Designing a nanobody against a DUF736 protein from Brucella cytisi

An arginine stands in a loop at one side of this binding site, with an aspartate nearby and strands bearing hydrophobic side chains beyond it. The target is a DUF736 domain-containing protein from Brucella cytisi, possibly one domain of it, and the binder is a nanobody. All structures and binding effects here come from calculation, not experiment.

Target sequence: MAIIGSFSTNGNLISGAVRTLTVSMKARLLPIERTSRGAPDFRVMAGMAEVGAAWSSISNDGEHYISVKLDDPSFNAPINAALWPSETEGDYDLVWNRTKRDT

Starting nanobody: QVQLVQSGGGLVQAGGSLRLSCAASVRGLNVVRFGWYRQAPGKQRELVADIISSGGASYADSGKGRFTISRDNAKNTVYLQMNRLKPEDTAVYYCHALAIGPRIASAWGQGTQVTVSS

The two are predicted to dock like this:
């Protein structure tokens, strides 16, 4: 796995930064109202650009996390990652897995 | 931890009204989104209405124009006002909450039966 970002809560907002070899952006997860069960819980914004969506999820172990999909015409491919609590309260790591789990 | 306790519901004649309530018990978290869902026998659970902390609300077509979602942030409580009820609105209604703070948490309410007789 690789940590490709660092986020924190500020009131009702989750915000932070994504940093990979080719991506360096500040991002915010904005809660959105949903019209269907499968719709995202959050829109991911970098400035005025919508760069993805996010879903609140529960792991097989019962831990809450946020599944994140980053997708923008400037990316070579969509980035699928997850926000997990870090050691510091209120801080979250954006974790990306290299393996093809469940293929 | 988020715990949700529902109240309201029951049996009502077609054309009647009901108000559902769902109180959230949160510890150090802010509820950023409440949703109302329903599940009729043999059907999948479907979203009915959704409301975010800023007050923005969205409705599924099945209840649009008849249902109103609202929230009381001081009481951490969400409401569903259901007017002009139809027999097809008969279902178990569930509230759901997403909360953010030092951690992220979600939970479902226990469910409330709504039965609309013709």
């Amino acid at each position: 796995m690789a940590i490709i970002g660092s986020f924190s809560t500020n009131g009702n907002l989750i915000s932070g930064a994504v940093r990979t070899l080719t991506v360096s952006m500040k991002a915010r997860l904005l809660p959105i109202e949903r019209t269907s069960r499968g719709a995202p819980d959050f829109r991911v914004m970098a400035g005025m650009a919508e760069v993805g969506a996010a879903w609140s999820s529960i792991s097989n172990d019962g831990e809450h996390y946020i599944s994140v999909k980053l997708d923008d015409p400037s990316f070579n491919a969509p980035i699928n990652a997850a926000l997990w609590p870090s050691e510091t309260e209120g801080d979250y790591d954006l974790v990306w897995n290299r393996t093809k789990r469940d293929t | 931890q988020v715990q949700l306790v529902q109240s309201g519901g029951g049996l009502v004649q077609a054309g009647g009204s009901l108000r559902l309530s769902c109180a959230a018990s949160v510890r150090g978290l802010n509820v950023v989104r409440f949703g109302w869902y329903r599940q009729a026998p043999g059907k999948q659970r479907e979203l009915v209405a959704d409301i975010i902390s800023s007050g923005g609300a969205s409705y599924a077509d099945s209840g649009k124009g008849r249902f109103t979602i609202s929230r009381d942030n001081a009481k951490n409580t969400v409401y569903l006002q259901m007017n002009r009820l139809k027999p097809e609105d008969t279902a178990v209604y569930y509230c759901h909450a997403l909360a953010i703070g030092p951690r992220i948490a979600s939970a479902w309410g226990q469910g409330t039966q709504v039965t609309v007789s013709s």

Numbering is sequential along each chain, not by an antibody scheme. In the starting model, the nanobody's CDR1, CDR2 and framework meet the target loop around Arg34, while CDR3 lies against the strands carrying target Ile14, Phe42, Ile66 and Tyr92. Each design edits the parent, meaning the best binder so far. Edits always come in pairs, so neither can be judged alone.

The first design combines I52L in CDR2 with I100V in CDR3, and it is predicted to be a looser binder than the parent. Leu52 keeps the contacts with target Pro31, Ile32 and Glu33. Val100, however, reaches only target Asn12 and Ile14, where isoleucine spanned Thr9, Ile14 and Phe42. The shorter side chain may leave this hydrophobic patch underfilled. The parent stands.

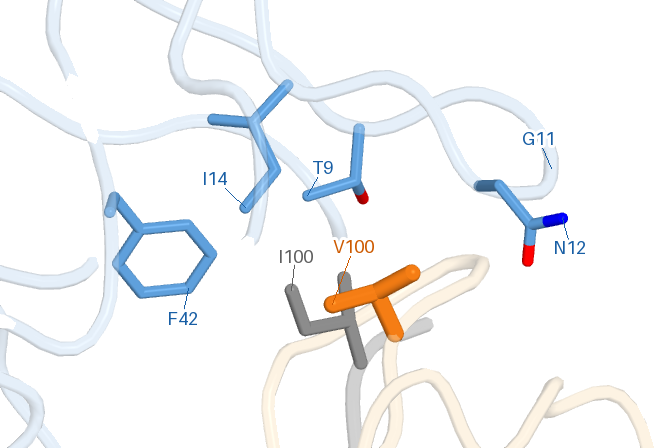
I100V near target Thr9, Ile14 and Phe42, with the old side chain gray, the new one orange and target residues blue. Here and below, any dashes link polar atoms that lie close in one sampled model; some don't hold up in repeat predictions, and the text doesn't count them.

The N30T, S58A variant should bind more tightly than the parent. In CDR1, Asn30 only grazed the target, whereas Thr30 rests against its Asn12. In CDR2, Ala58 still meets target Glu33 without needing a hydroxyl. Binder Asp50 also gains a salt bridge to target Arg34. Closer packing and this charge pair could both contribute, and both edits are carried forward.

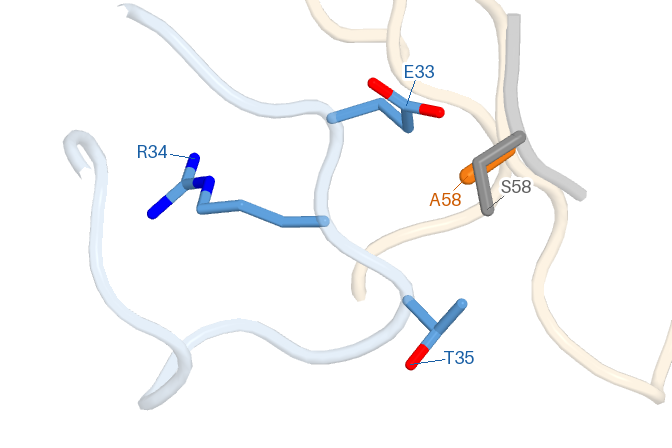
S58A beside target Glu33, Arg34 and Thr35.

Given V32Y in CDR1 and S106V in CDR3, the binder will likely bind much worse. No reliable pose emerges. In the parent, Val32 sits against target Asn12, and Ser106 skims target Ile58 and His64. An aromatic ring may be too large for the valine's place, but that remains an inference. Both edits are dropped.

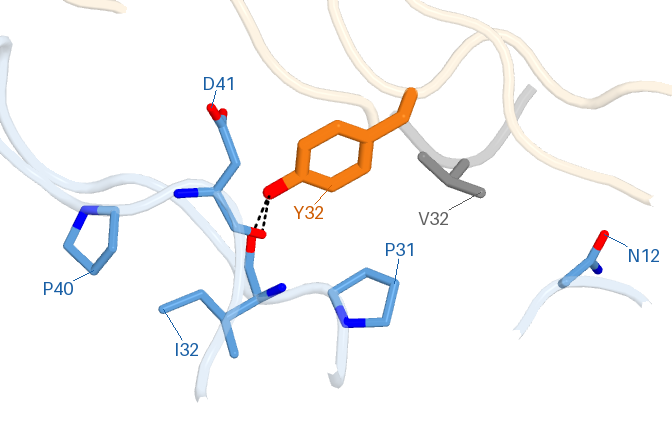
V32Y among target Asn12, Pro31, Ile32 and Asp41.

Pairing S53G in CDR2 with L98M in CDR3 strongly disfavors predicted binding, and the placement of the nanobody is again uncertain. The parent's Ser53 has only slight contact with target Asn12, but its Leu98 nestles against target Asp41, Phe42 and Ser56. Flexible methionine may fill that space less well than branched leucine, and glycine may loosen CDR2. Neither is kept.

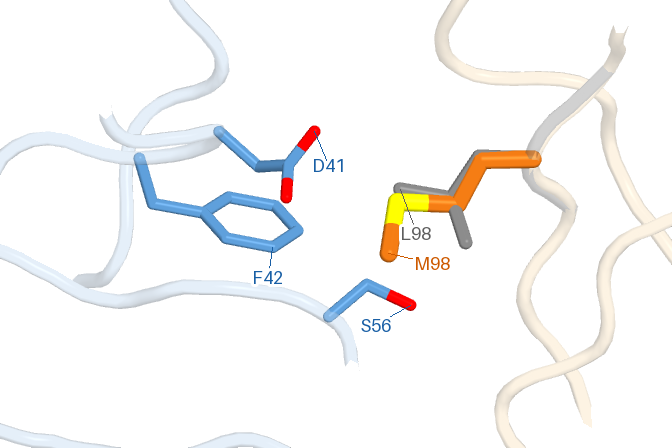
L98M, laid onto the parent's pose, near target Asp41, Phe42 and Ser56.

The D50V, S53V variant, edited twice in CDR2, shows greatly reduced binding in the model. Asp50 held target Arg34 by a salt bridge and a hydrogen bond to its backbone. Valine can make neither and touches target Glu33 instead. Binder Arg33 also loses its hydrogen bond to the backbone of target Asp41. Val53 does settle against target Asn12, but the lost polar contacts probably matter more. The parent is retained.

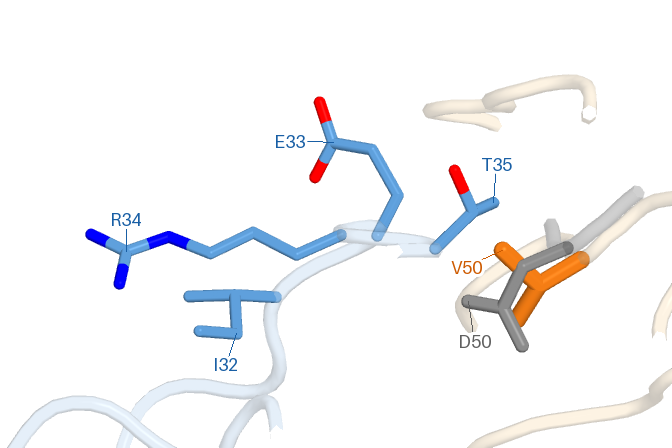
D50V beside target Glu33 and Arg34.

Next come G101A and R103K in CDR3, and the result is a tighter predicted binder than the parent. Ala101 gives up the glycine's backbone hydrogen bond to target Thr9, but binder Ile100 takes over that bond and adds contact with target Leu13. Lys103, like the arginine, only brushes the target. Binder Val32 shifts from target Asn12 to Pro31, and the Asp50 salt bridge lapses. The gain may reflect a better-seated CDR3, since alanine restricts a backbone more than glycine does. This becomes the parent.

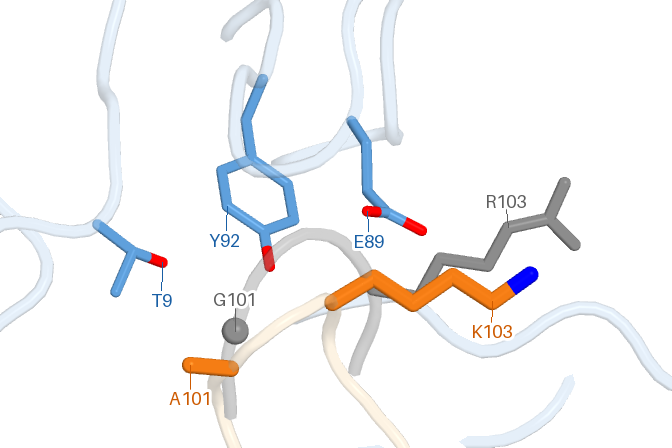
G101A and R103K near target Thr9, Glu89 and Tyr92.

The V32H, R33D variant in CDR1 should bind far less tightly, and it yields no dependable pose. The parent's Arg33 forms a salt bridge with target Asp41 and hydrogen bonds to the backbone of target Ile32 and Asp41. Although it lies near the like-charged target Arg34, an aspartate here would face the negative Asp41 and lack arginine's reach. Histidine also puts a ring where Val32 met target Pro31. Both edits are discarded.

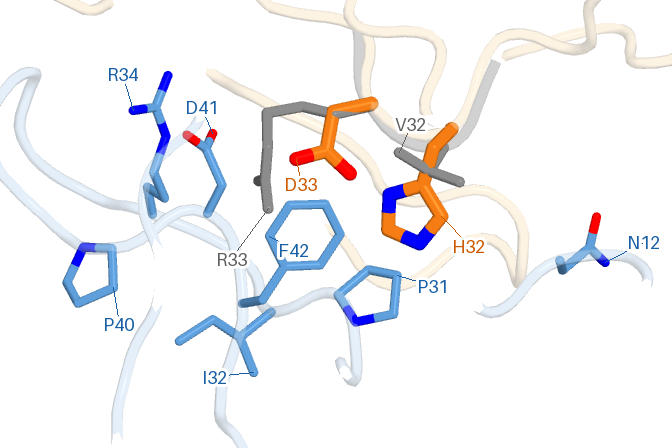
V32H and R33D, laid onto the parent's pose, near target Pro31, Arg34 and Asp41.

With A57N in CDR2 and I100W in CDR3, binding will likely be much worse. The complex cannot be modelled with confidence. Ala57 hardly reaches target Glu33, whereas Ile100 is tucked among target Thr9, Asn12, Leu13 and Ile14. Tryptophan may overfill the place that valine seemed to underfill. The parent stays.

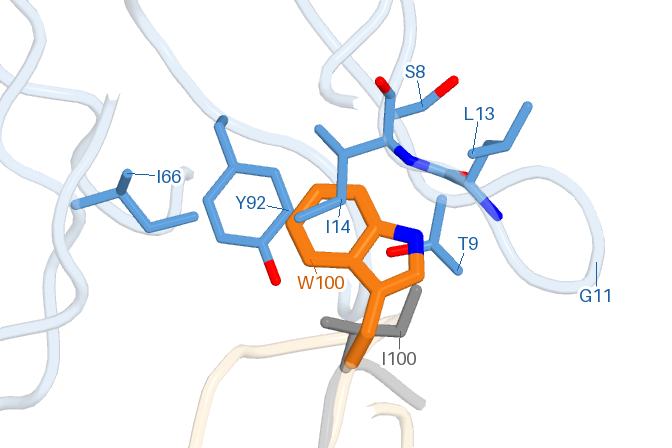
I100W, laid onto the parent's pose, among target Thr9, Leu13, Ile14 and Tyr92.

V31I in CDR1 with I104V in CDR3 favors binding in the prediction. Position 31 has no lasting target contact before or after. Val104 keeps the isoleucine's contacts with target His64, Ile66 and Tyr92, including the backbone hydrogen bond to Tyr92, and adds Tyr65 and Pro85. A smaller side chain may let the loop lie closer. Binder Ile100 loses its bond to target Thr9, but the Asp50 salt bridge returns, and binder Val32 and Ser53 rest on target Asn12. Both edits pass into the new parent.

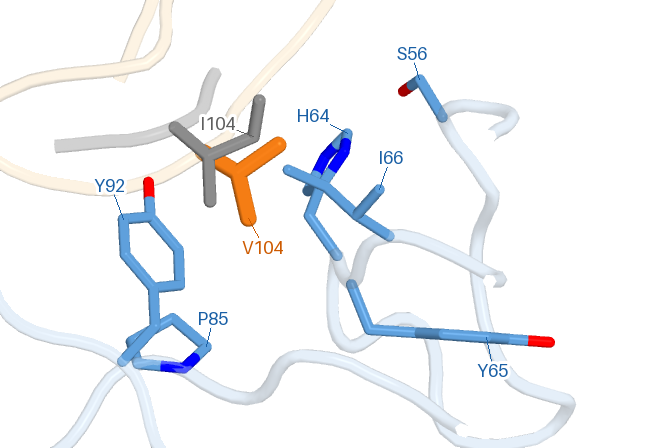
I104V among target His64, Tyr65, Ile66, Pro85 and Tyr92.

The D50I, S106N variant shows sharply reduced computed binding. Ile50 lies against target Glu33 and Arg34 but supplies neither the salt bridge nor the backbone hydrogen bond, and binder Tyr37 loses its own hydrogen bond to Arg34. Asn106 gains one to target Ser56, apparently too little in return. As with valine, a hydrocarbon side chain at position 50 seems a poor partner for this polar loop. Neither edit is kept.

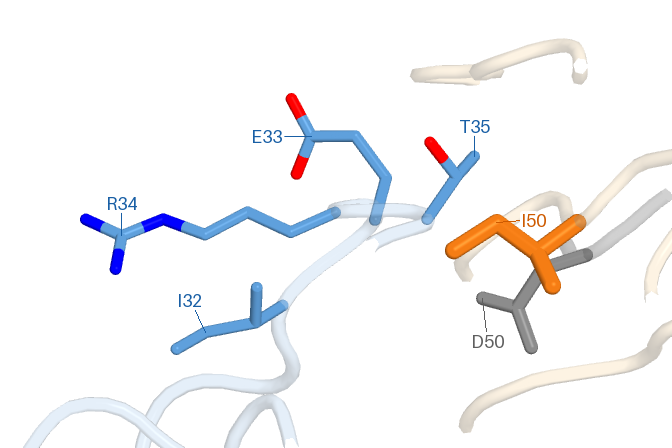
D50I beside target Glu33, Arg34 and Thr35.

The design with D50E and A58K, both in CDR2, is a looser binder than the parent by prediction. Glu50 preserves both polar links to target Arg34, which may be why the loss is milder than with valine or isoleucine. Lys58 reaches target Glu33 and Thr35 but forms no salt bridge. Binder Gln44 gains a hydrogen bond to target Arg37, while binder Val32, Tyr37 and Leu47 each lose packing. The longer side chains may nudge the nanobody out of position. The parent stands.

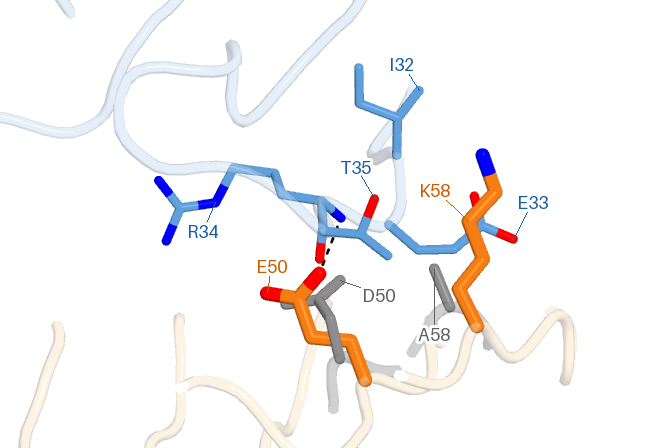
D50E and A58K along target Glu33, Arg34 and Thr35.

The variant with A58Y in CDR2 and K103M in CDR3 should bind much less tightly. Both new residues actually touch more of the target. Tyr58 hydrogen bonds to the backbone of target Thr35, and Met103 extends beyond the lysine's contact with target Pro85 to Glu89, Gly90 and Tyr92. Yet binder Val32 leaves target Asn12 and Phe42, and binder Tyr37 leaves target Arg37. Local gains may come at the expense of overall fit, though the contacts do not fully explain so large a loss. Both edits are dropped.

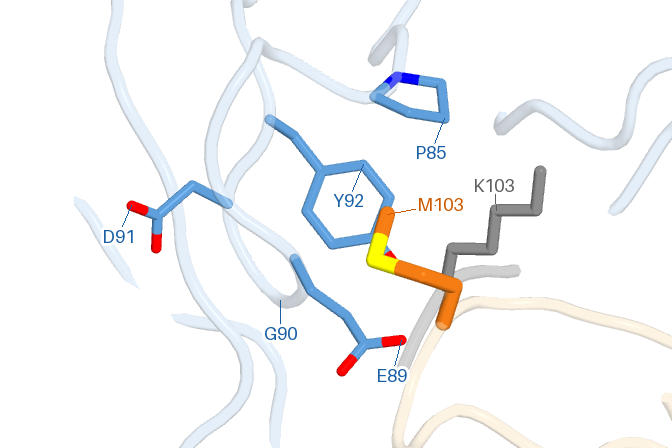
K103M near target Pro85, Glu89, Gly90 and Tyr92.

If the binder receives R33H in CDR1 and P102T in CDR3, it will likely bind far worse. No trustworthy pose is found. Histidine is shorter than arginine and mostly uncharged, so it would struggle to keep the salt bridge to target Asp41. The parent's Pro102 leans on target Glu89 and shares a backbone hydrogen bond with Gly90, an arrangement that its rigid ring may support. The parent is unchanged.

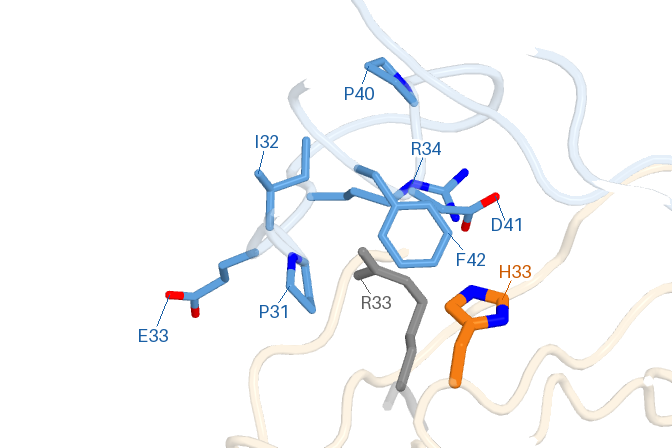
R33H near target Ile32, Arg34 and Asp41.

I52A with S53G, neighbors in CDR2, heavily disfavors modelled binding. Ile52 covered target Pro31, Ile32 and Glu33, which alanine only skims, and Gly53 all but loses the serine's contact with target Asn12. The Asp50 salt bridge disappears too. Trimming both side chains probably leaves CDR2 with too little surface to hold its place. Neither edit survives.

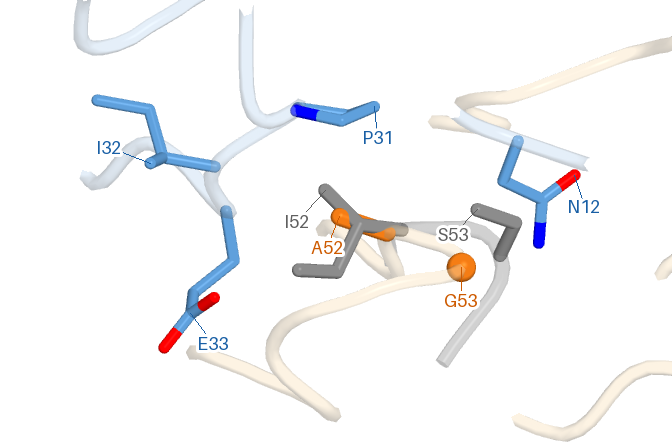
I52A and S53G facing target Asn12, Pro31, Ile32 and Glu33.

The P102N, A105L variant in CDR3 shows much weaker predicted binding, with no convincing pose. Once more the proline beside target Glu89 and Gly90 is removed, while leucine adds bulk where Ala105 just reached target His64. The similar result with Thr102 suggests that proline helps shape the loop, although the partner edits could be responsible. The parent is kept.

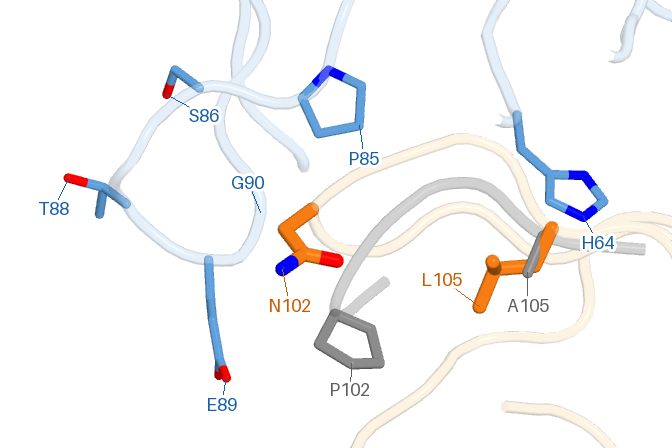
P102N and A105L, laid onto the parent's pose, near target His64, Glu89 and Gly90.

The design carrying V104I and S106A in CDR3 is expected to be a looser binder than the parent. Restoring Ile104 forfeits the contacts with target Tyr65 and Pro85, and Ala106, like the serine, scarcely meets the target. Binder Ile100 regains its bond to target Thr9 but leaves Phe42, and binder Ala101 and Lys103 also lose packing. This mirrors the earlier I104V result and supports valine as the better fit. The parent stands.

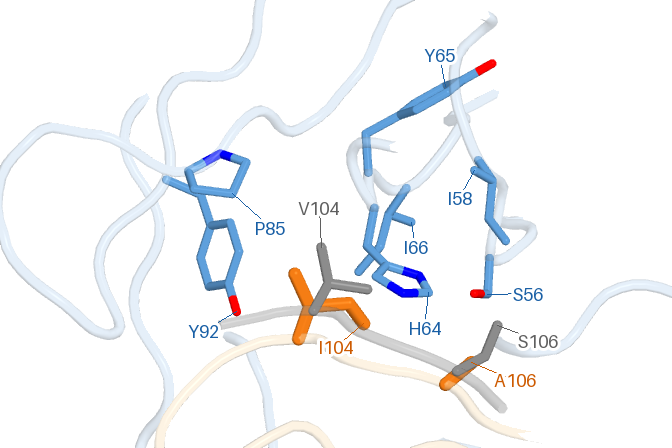
V104I and S106A near target Ser56, His64, Tyr65 and Pro85.

The best design overall therefore carries N30T, V31I, S58A, G101A, R103K and I104V. Its interface is modelled with confidence, and it is predicted to bind far better than the starting nanobody.

Final nanobody: QVQLVQSGGGLVQAGGSLRLSCAASVRGLTIVRFGWYRQAPGKQRELVADIISSGGAAYADSGKGRFTISRDNAKNTVYLQMNRLKPEDTAVYYCHALAIAPKVASAWGQGTQVTVSS

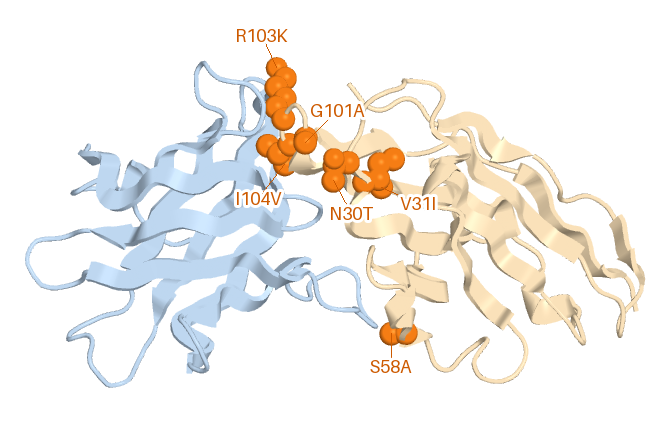
The final complex, with the target pale blue, the binder pale orange and side chains that differ from the start as orange spheres.

Against this target, the predictions favor a polar grip on the loop and closely fitted hydrophobic residues on the strands. The polar grip uses a short acid at binder position 50 and Tyr37 for target Arg34, and an arginine at binder position 33 for target Asp41. The binder's packing comes from Val32 and Ile52 around target Pro31, Leu98 and Ile100 around target Phe42 and Ile14, and Val104 beside target Ile66 and Tyr92. Proline is favored at binder position 102, and small residues at 58 and 101. With the caution that every edit had a partner, the predictions advise against removing the charges at binder positions 33 and 50, placing rings at 32, 58 or 100, or trimming 52, 53 and 100. Added contact appears useful only when the rest of the interface stays seated.